Target, an integrase SAM-like N-terminal domain-containing protein from Pseudomonadota (possibly a single domain of it): MATIVKTPSGSWKAVIRKTGWPTTAKTFRTKRDAQDWARRTEDEMVRGVYIQRSASERMTLEAALKRYLADVTPTKKPSTQKSERQKANTLIEHLGKYSLAALTPELIANYRDTRLNTLGRRGQPISPNTVRLELALLGHPGVGPRPDLQPRPEHP

Starting binder, a nanobody of 120 residues: QVQLVETGGGLVQAGGSLRLSCAASGNISSNYIMGWFRQAPGKQRELVAAINSYGNTYYADSVKGRFTISRDNTKGSVYLQMNSLKPEDTAVYYCAAYRPGRGDTDYGYWGRGTQVTVSS

Backbone model:
């Protein structure tokens, strides 16, 4: 049975506790969205088709890059901070809506092809090195999901 | 092999119009960035207009609102419609092509050029 509760921030948290499955929870902006998610997730569990989603499936690239820019970029030299902000903004424009798990090699190749086809400020093509450096930011260890640090329950 | 051939140049009075055409050979028509450059005597060659494979365009400030670049991917052709021509538009006009993703840093294929002369 799902439990729907309002958080202190005003969001809505759905919590699913079902025998045979780990406790699963998700927070939504509206009560309706929480209820819809809970109903769908419980149905998947009953049918035996529920696949536990990782943090990388939930976190968008935009969210990950904004966190990187807040937590990691300020530790760098000023010139590096400027270049990282520019690269991150470009990546967000093209790929920001995708979850981290959705950044397959094929999607990355499509980004590269699109960027290399882009006309720069004076109409010249974007250099291959510029695109390589944009993509290198995606590979930085700090650009990734940060799962909750809550201790996992011990299981008998 | 890429080969580019420009046509449509000529002599025109100020205020007139010309349409330049560039025929491209081979399998380049749909996936190359195409550009029109011009070079007046004693001046450096300058990019006038460019169009990428998605149809996005660039125009130099000196020609915005007067020139229009377009492409026809079924014919492998690129066009430059030049309206409201001025004597300072007098130059040799070159069609050029750039293949994205080949490691190149500049346009690698060039036509022989076509003369545009605008009389006052």
């Amino acid at each position: 049975m799902a439990t729907i509760v309002k958080t202190p921030s005003g969001s809505w948290k759905a919590v699913i506790r079902k025998t045979g499955w780990p406790t699963t929870a998700k927070t939504f902006r509206t009560k309706r969205d929480a209820q819809d998610w809970a109903r769908r997730t419980e149905d998947e569990m009953v049918r035996g088709v529920y696949i536990q989603r990782s943090a990388s499936e939930r976190m968008t690239l935009e969210a990950a890059l904004k966190r990187y820019l807040a937590d990691v970029t300020p530790t760098k030299k000023p010139s590096t901070q400027k270049s990282e902000r520019q690269k991150a903004n470009t990546l967000i424009e093209h790929l920001g809506k995708y979850s981290l798990a959705a950044l397959t090699p094929e999607l990355i190749a499509n980004y590269r092809d699109t960027r290399l086809n882009t006309l720069g400020r004076r109409g010249q093509p974007i250099s291959p090195n510029t695109v390589r450096l944009e993509l290198a930011l995606l590979g930085h260890p700090g650009v990734g999901p940060r799962p909750d640090l809550q201790p996992r329950p011990e299981h008998p | 092999q890429v080969q580019l051939v420009e046509t449509g140049g000529g002599l025109v009075q100020a205020g007139g119009s010309l349409r330049l055409s560039c025929a491209a050979s081979g399998n380049i028509s749909s996936n190359y960035i195409m550009g029109w450059f011009r070079q007046a005597p004693g001046k450096q060659r300058e990019l006038v207009a460019a169009i990428n494979s998605y149809g996005n365009t660039y125009y130099a400030d000196s020609v915005k609102g007067r020139f229009t670049i377009s492409r026809d991917n079924t014919k492998g052709s690129v066009y430059l419609q030049m309206n409201s021509l001025k004597p300072e538009d007098t130059a040799v006009y070159y069609c050029a092509a750039y293949r994205p993703g080949r490691g190149d840093t500049d346009y690698g294929y060039w036509g022989r050029g076509t003369q545009v002369t605008v009389s006052s």

Residues are numbered sequentially along each chain, not by an antibody scheme. The site was a loop of the target running from Asn117 to Ser127, flanked by the helical residues Asp113, Thr114, Leu116 and Pro128. In the starting nanobody, Asn52, Ser53 and Tyr54 of CDR2 gathered around the target's Asn117, and Ile33 of CDR1 lay against Asn117, Leu119 and Pro125. The binder's Leu47 and Tyr58 met the target's Gly123, while CDR3 reached Leu116, Asn117 and Pro125.

All structures and binding changes described here are a computational model's predictions, not experimental observations. Each design was made from, and compared with, the best one so far, called the baseline.

## Design 1: positions 33 and 50

With Ile33 to Phe in CDR1 and Ala50 to Tyr in CDR2, the nanobody was predicted to bind worse. Both original side chains had rested on the target's Leu119, and the mutant could not be placed reliably. Two aromatic rings may have been too bulky for this shared space, though neither was tested alone.

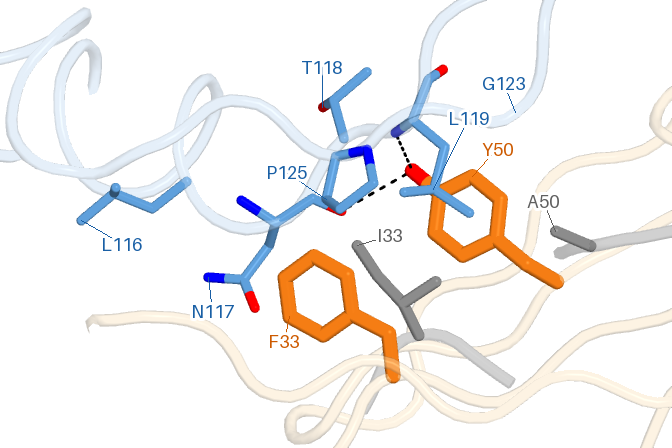
Ile33 to Phe and Ala50 to Tyr near the target's Asn117, Leu119 and Pro125, with old side chains in gray, new ones in orange and target residues in blue. Each close-up shows one of several predicted models, with close polar atoms joined by dashes; the text goes by what most predictions agree on, which may be fewer bonds.

## Design 2: position 98

Tyr98 to His, in CDR3, lowered predicted affinity. The tyrosine had lain against the target's Pro125, a common pairing of an aromatic face with a proline ring. Histidine is smaller and more polar, but the resulting complex was too uncertain to show whether that mattered.

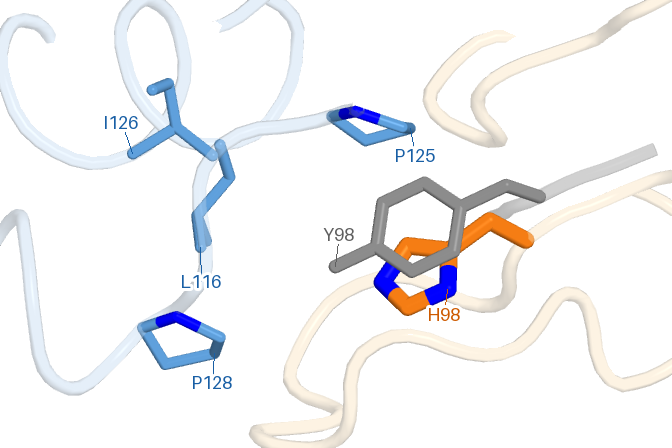
Tyr98 to His beside the target's Leu116, Pro125, Ile126 and Pro128.

## Design 3: positions 51, 98, 100 and 107

The combination of Ile51 to Val, Tyr98 to Ile, Pro100 to Glu and Tyr107 to Arg ranked worse. The binder's Tyr98 had covered Pro125 and its Pro100 had met Leu116 and Asn117, while the other two only grazed the target. No dependable binding arrangement emerged. Trading a rigid proline for a charged side chain next to Leu116 was one plausible cost among several.

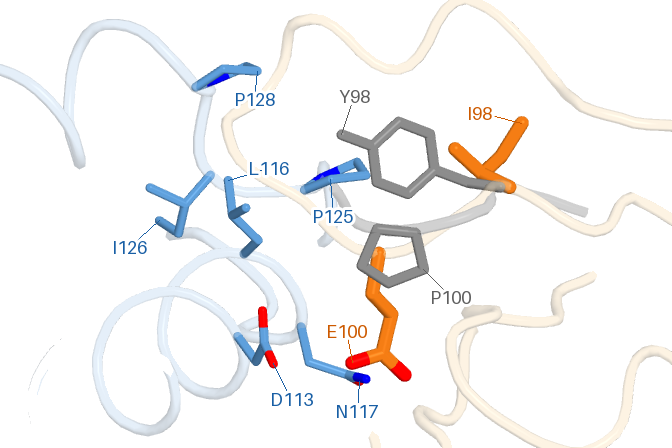
Tyr98 to Ile and Pro100 to Glu, laid onto the baseline pose near the target's Leu116, Asn117 and Pro125.

## Design 4: positions 98 and 104

Predicted affinity fell with Tyr98 to Arg and Asp104 to Ser, both in CDR3. The first removed the ring that had faced the target's Pro125, and the second replaced a residue that only brushed Pro128. With the complex poorly defined, their effects could not be separated.

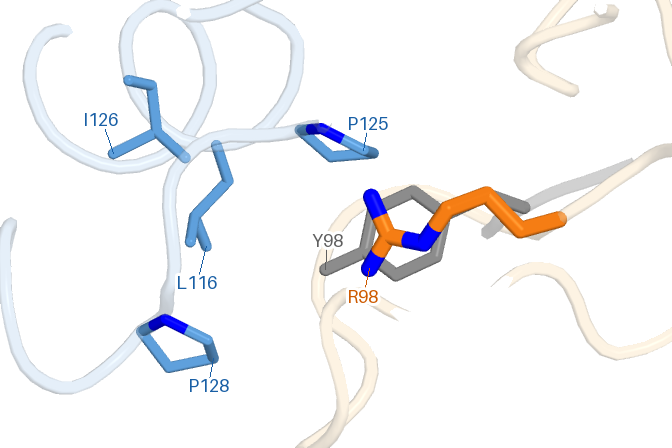
Tyr98 to Arg near the target's Leu116, Pro125 and Pro128.

## Design 5: position 54

The single mutation Tyr54 to Asp, in CDR2, was predicted to bind better. Tyrosine had simply leaned on the target's Asn117, whereas aspartate formed a hydrogen bond with it. A carboxylate is a good acceptor for an asparagine amide, which probably outweighed the loss of contact between the binder's Pro100 and Asn117. Asp54 was carried into the new baseline.

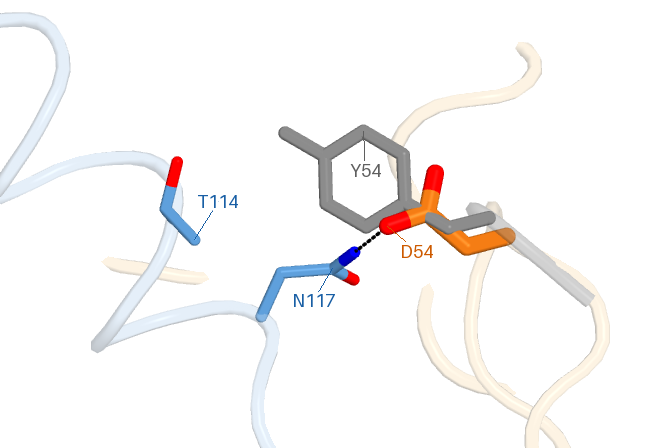
Tyr54 to Asp beside the target's Thr114 and Asn117.

## Design 6: position 104

Asp104 to Gly ranked far worse. This CDR3 aspartate had no lasting contact with the target in the baseline, yet the mutant had no reliable placement, so contacts did not explain the result. Glycine may have loosened a loop whose shape mattered.

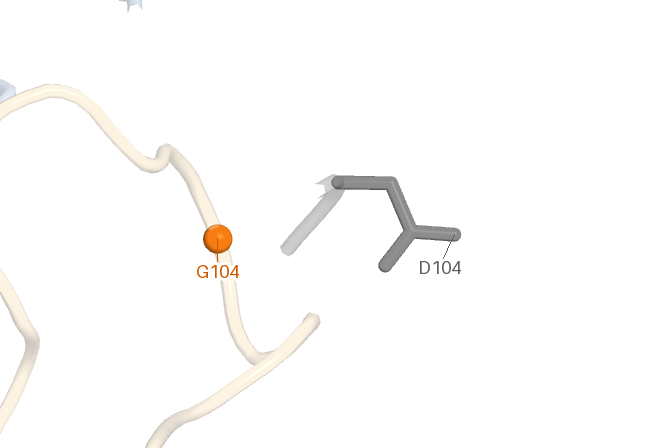
Asp104 to Gly, laid onto the baseline pose, with no target residue close enough to draw.

## Design 7: positions 52 and 98

Pairing Asn52 to Ala with Tyr98 to Phe made predicted affinity fall sharply. The binder's Asn52 had hydrogen-bonded to the backbone of the target's Asn117, which an alanine side chain cannot do. Phenylalanine retained the ring that had met Pro125 but lacked its hydroxyl. The lost bond was a reasonable suspect, although the paired mutations and an uncertain structure left the cause open.

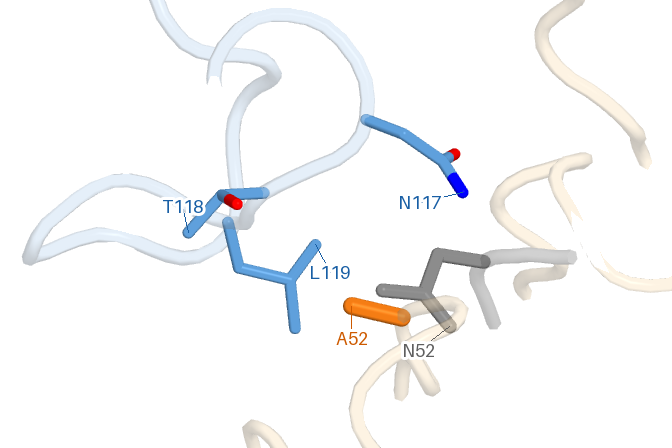
Asn52 to Ala near the target's Asn117, Thr118 and Leu119.

## Design 8: positions 56 and 98

Asn56 to Gln in CDR2, together with Tyr98 to His, raised predicted affinity. Glutamine skimmed the target's Leu119 as asparagine had, and histidine took over the contact with Pro125. Elsewhere, the binder's Tyr107 gained a hydrogen bond to the backbone of Gly123, which may have helped. His98 had ranked worse alone in design 2, so its effect seemed to depend on Asp54, Gln56 or both. The two mutations joined the baseline.

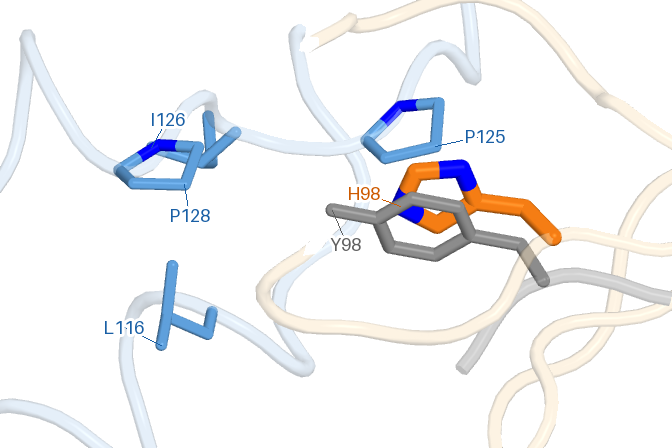
Tyr98 to His next to the target's Leu116, Pro125 and Pro128.

## Design 9: position 53

With Ser53 to Gly, the binder was predicted to bind worse. The CDR2 serine had hydrogen-bonded to the target's Asn117, and glycine made no persistent contact in its place. In this setting, nothing appeared to compensate for the missing hydroxyl.

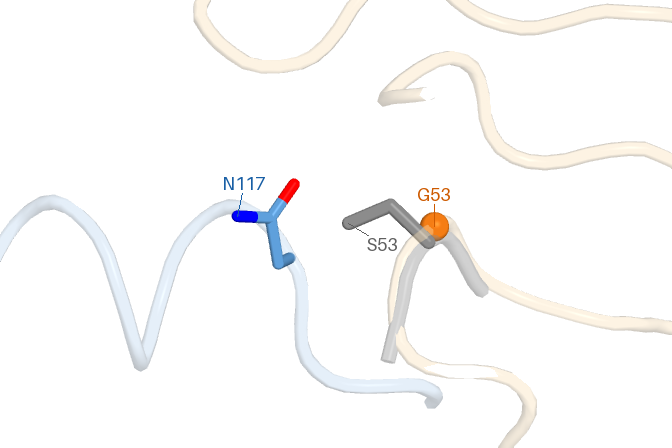
Ser53 to Gly beside the target's Asn117.

## Design 10: positions 102, 103, 106 and 107

A CDR3 carrying Arg102 to Asn, Gly103 to Ser, Asp106 to Glu and Tyr107 to Lys ranked far worse. None of the new residues held on to the target. Tyr107's bond to the Gly123 backbone and its contact with Pro125 disappeared, as did slight contacts from positions 102 and 103 to Pro128. The binder's Ile33 also lost touch with Asn117, suggesting a disturbance beyond CDR3.

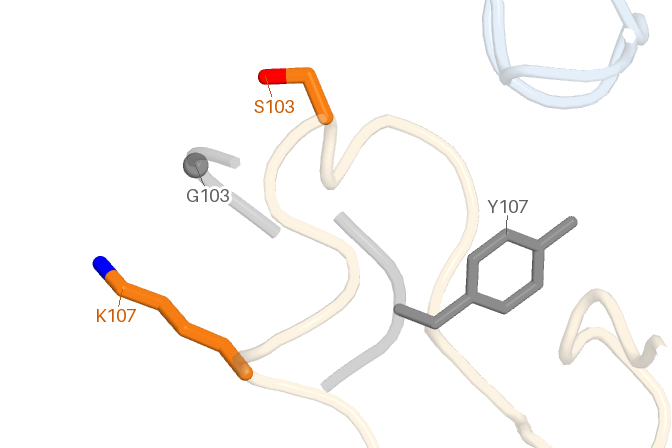
Tyr107 to Lys and Gly103 to Ser, with the old binder laid onto the new pose and no target residue near enough to draw.

## Design 11: positions 33, 51, 101 and 102

Ile33 to Val, Ile51 to Asp, Gly101 to Leu and Arg102 to His were together predicted to bind far worse. Ile33 had bridged the target's Asn117, Leu119 and Pro125, while the others had been marginal contacts. The mutant's position could not be established. Shortening Ile33 could have left a gap, and a charge at the usually buried position 51 could have unsettled the nanobody itself.

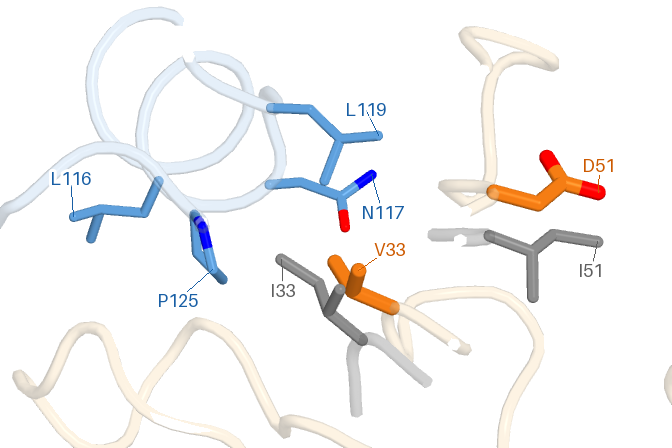
Ile33 to Val and Ile51 to Asp near the target's Asn117, Leu119 and Pro125.

## Design 12: position 105

Thr105 to Tyr left predicted affinity about the same. The CDR3 threonine had touched the target's Ser127, while tyrosine found no steady partner, suggesting that this contact contributed little. The baseline kept Thr105.

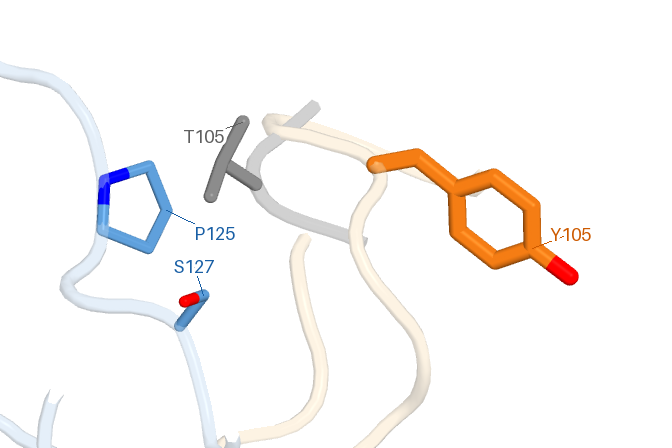
Thr105 to Tyr near the target's Pro125 and Ser127.

## Design 13: positions 52, 53, 54 and 102

Asn52 to Ser, Ser53 to Gly, Asp54 to Arg and Arg102 to Phe ranked better as a set. Ser52 still touched the target's Asn117 but lacked the old bond to its backbone and the contact with Leu119. Gly53 now bonded to Asn117 through its own backbone, and Arg54 gave up aspartate's hydrogen bond to lie along Thr114 and Asn117. Phe102 made no stable contact.

The binder's Asn31, in CDR1, gained backbone and side-chain hydrogen bonds to Asn117, while Tyr107 lost its bond to Gly123. Smaller residues at 52 and 53 may have let Asn117 settle against new partners, which would explain why Gly53 was acceptable here but not in design 9. No single mutation could be credited, and all four entered the baseline.

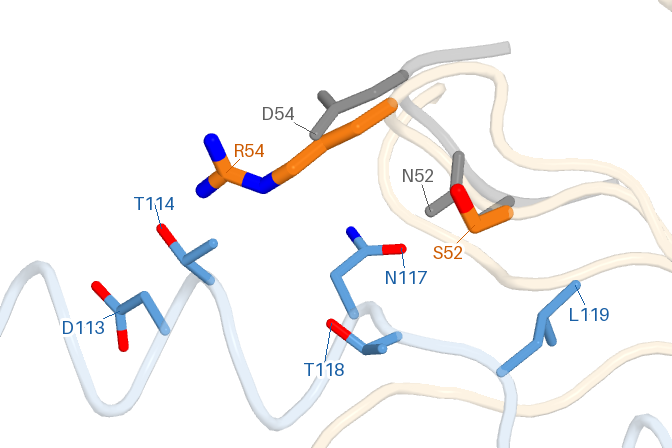
Asn52 to Ser and Asp54 to Arg near the target's Thr114, Asn117 and Leu119.

## Design 14: position 54

Arg54 to Leu ranked about level with the baseline. Leucine covered the target's Thr114 and Asn117 as arginine had, and the binder's Ser52 gained a hydrogen bond to the Asn117 backbone. The positive charge therefore seemed dispensable, but Arg54 was retained.

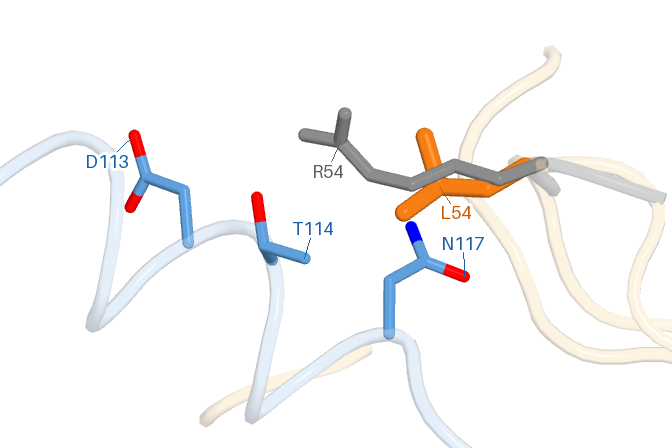
Arg54 to Leu beside the target's Asp113, Thr114 and Asn117.

## Design 15: positions 54, 56, 105 and 108

Predicted affinity fell with Arg54 to Tyr, Gln56 to Glu, Thr105 to Gly and Gly108 to Asp. Tyr54 met the target's Asn117 but not Thr114. Glu56 preserved the contact with Leu119 and the bond to its backbone that Gln56 had by then acquired. Gly105 only brushed Pro125 and Ser127, where threonine had sat closely, and position 108 stayed clear of the target. The binder's Asn31 lost its side-chain bond to Asn117, and these losses apparently outweighed the return of Tyr107's bond to Gly123.

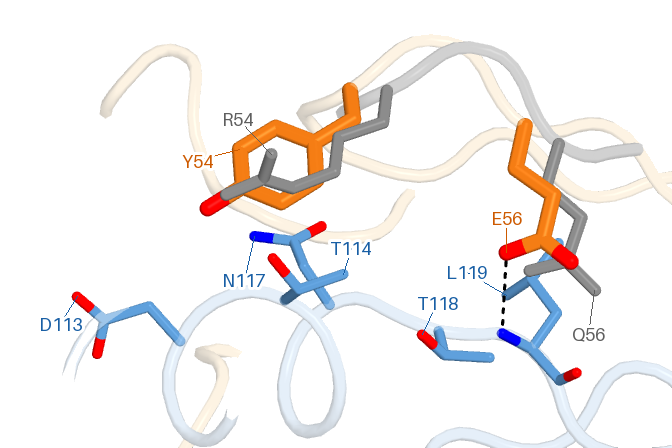
Gln56 to Glu and Arg54 to Tyr near the target's Thr114, Asn117 and Leu119.

## Design 16: positions 52 and 54

Ser52 to Glu with Arg54 to Glu was predicted to bind far worse. Both original residues had adjoined the target's Asn117, and the mutant yielded no trustworthy complex. Since Asp54 had helped earlier, an acid at 54 was not harmful in every setting. Crowding at 52, or two negative charges near each other and the target's Asp113, may have been responsible.

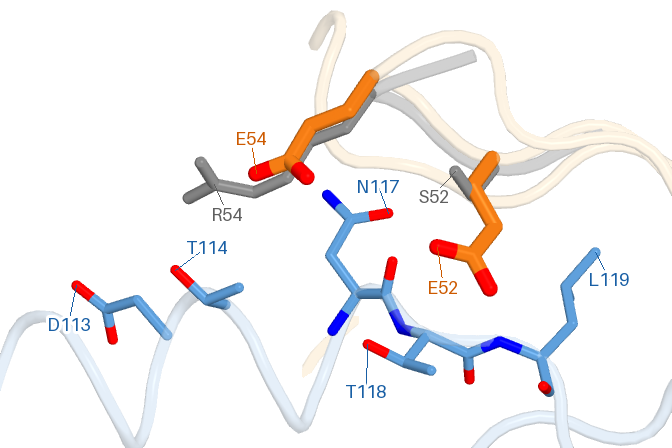
Arg54 to Glu and Ser52 to Glu, laid onto the baseline pose near the target's Asp113, Thr114 and Asn117.

## The final design

Design 13 was the best overall: QVQLVETGGGLVQAGGSLRLSCAASGNISSNYIMGWFRQAPGKQRELVAAISGRGQTYYADSVKGRFTISRDNTKGSVYLQMNSLKPEDTAVYYCAAHRPGFGDTDYGYWGRGTQVTVSS

It differed from the start by Ser52, Gly53, Arg54, Gln56, His98 and Phe102. It ranked far better than the starting nanobody, and its interface was predicted with moderate confidence.

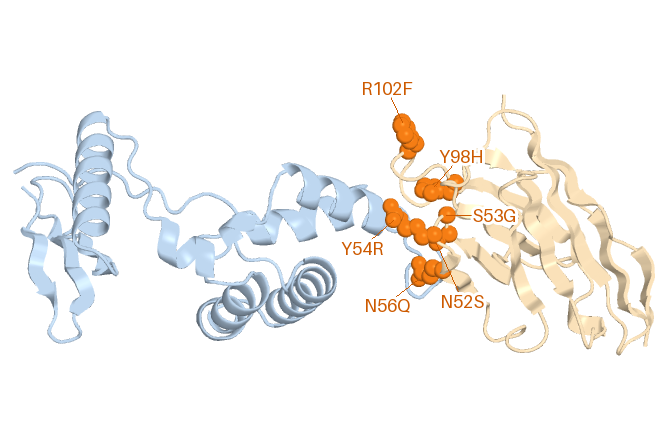
The final complex, with the target in pale blue, the binder in pale orange and side chains that differ from the start as orange spheres.

## What the target wants

The predictions favored hydrogen-bond partners around the target's Asn117, finally supplied by the binder's Asn31 and the Gly53 backbone, with a small Ser52 alongside. At position 54, aspartate suited the earlier CDR2, while arginine or leucine reaching Thr114 suited the later one. The target's Leu119 was met by compact nonpolar Ile33 and Ala50, with Gln56 bonding to its backbone. Pro125 was covered by Ile33 and rings at 98 and 107, Leu116 by Pro100, and Gly123 by Leu47 and Tyr58.

The predictions disfavored glycine at 104 and removing the Ser53 hydroxyl on its own. With less certainty, because the mutations came in groups, they also argued against aromatic bulk at 33 and 50, paired glutamates at 52 and 54, and replacing the rings at 98 or 107 with non-aromatic side chains. His98 and Gly53 each ranked worse alone but appeared in better combinations, so neighboring positions are best judged together.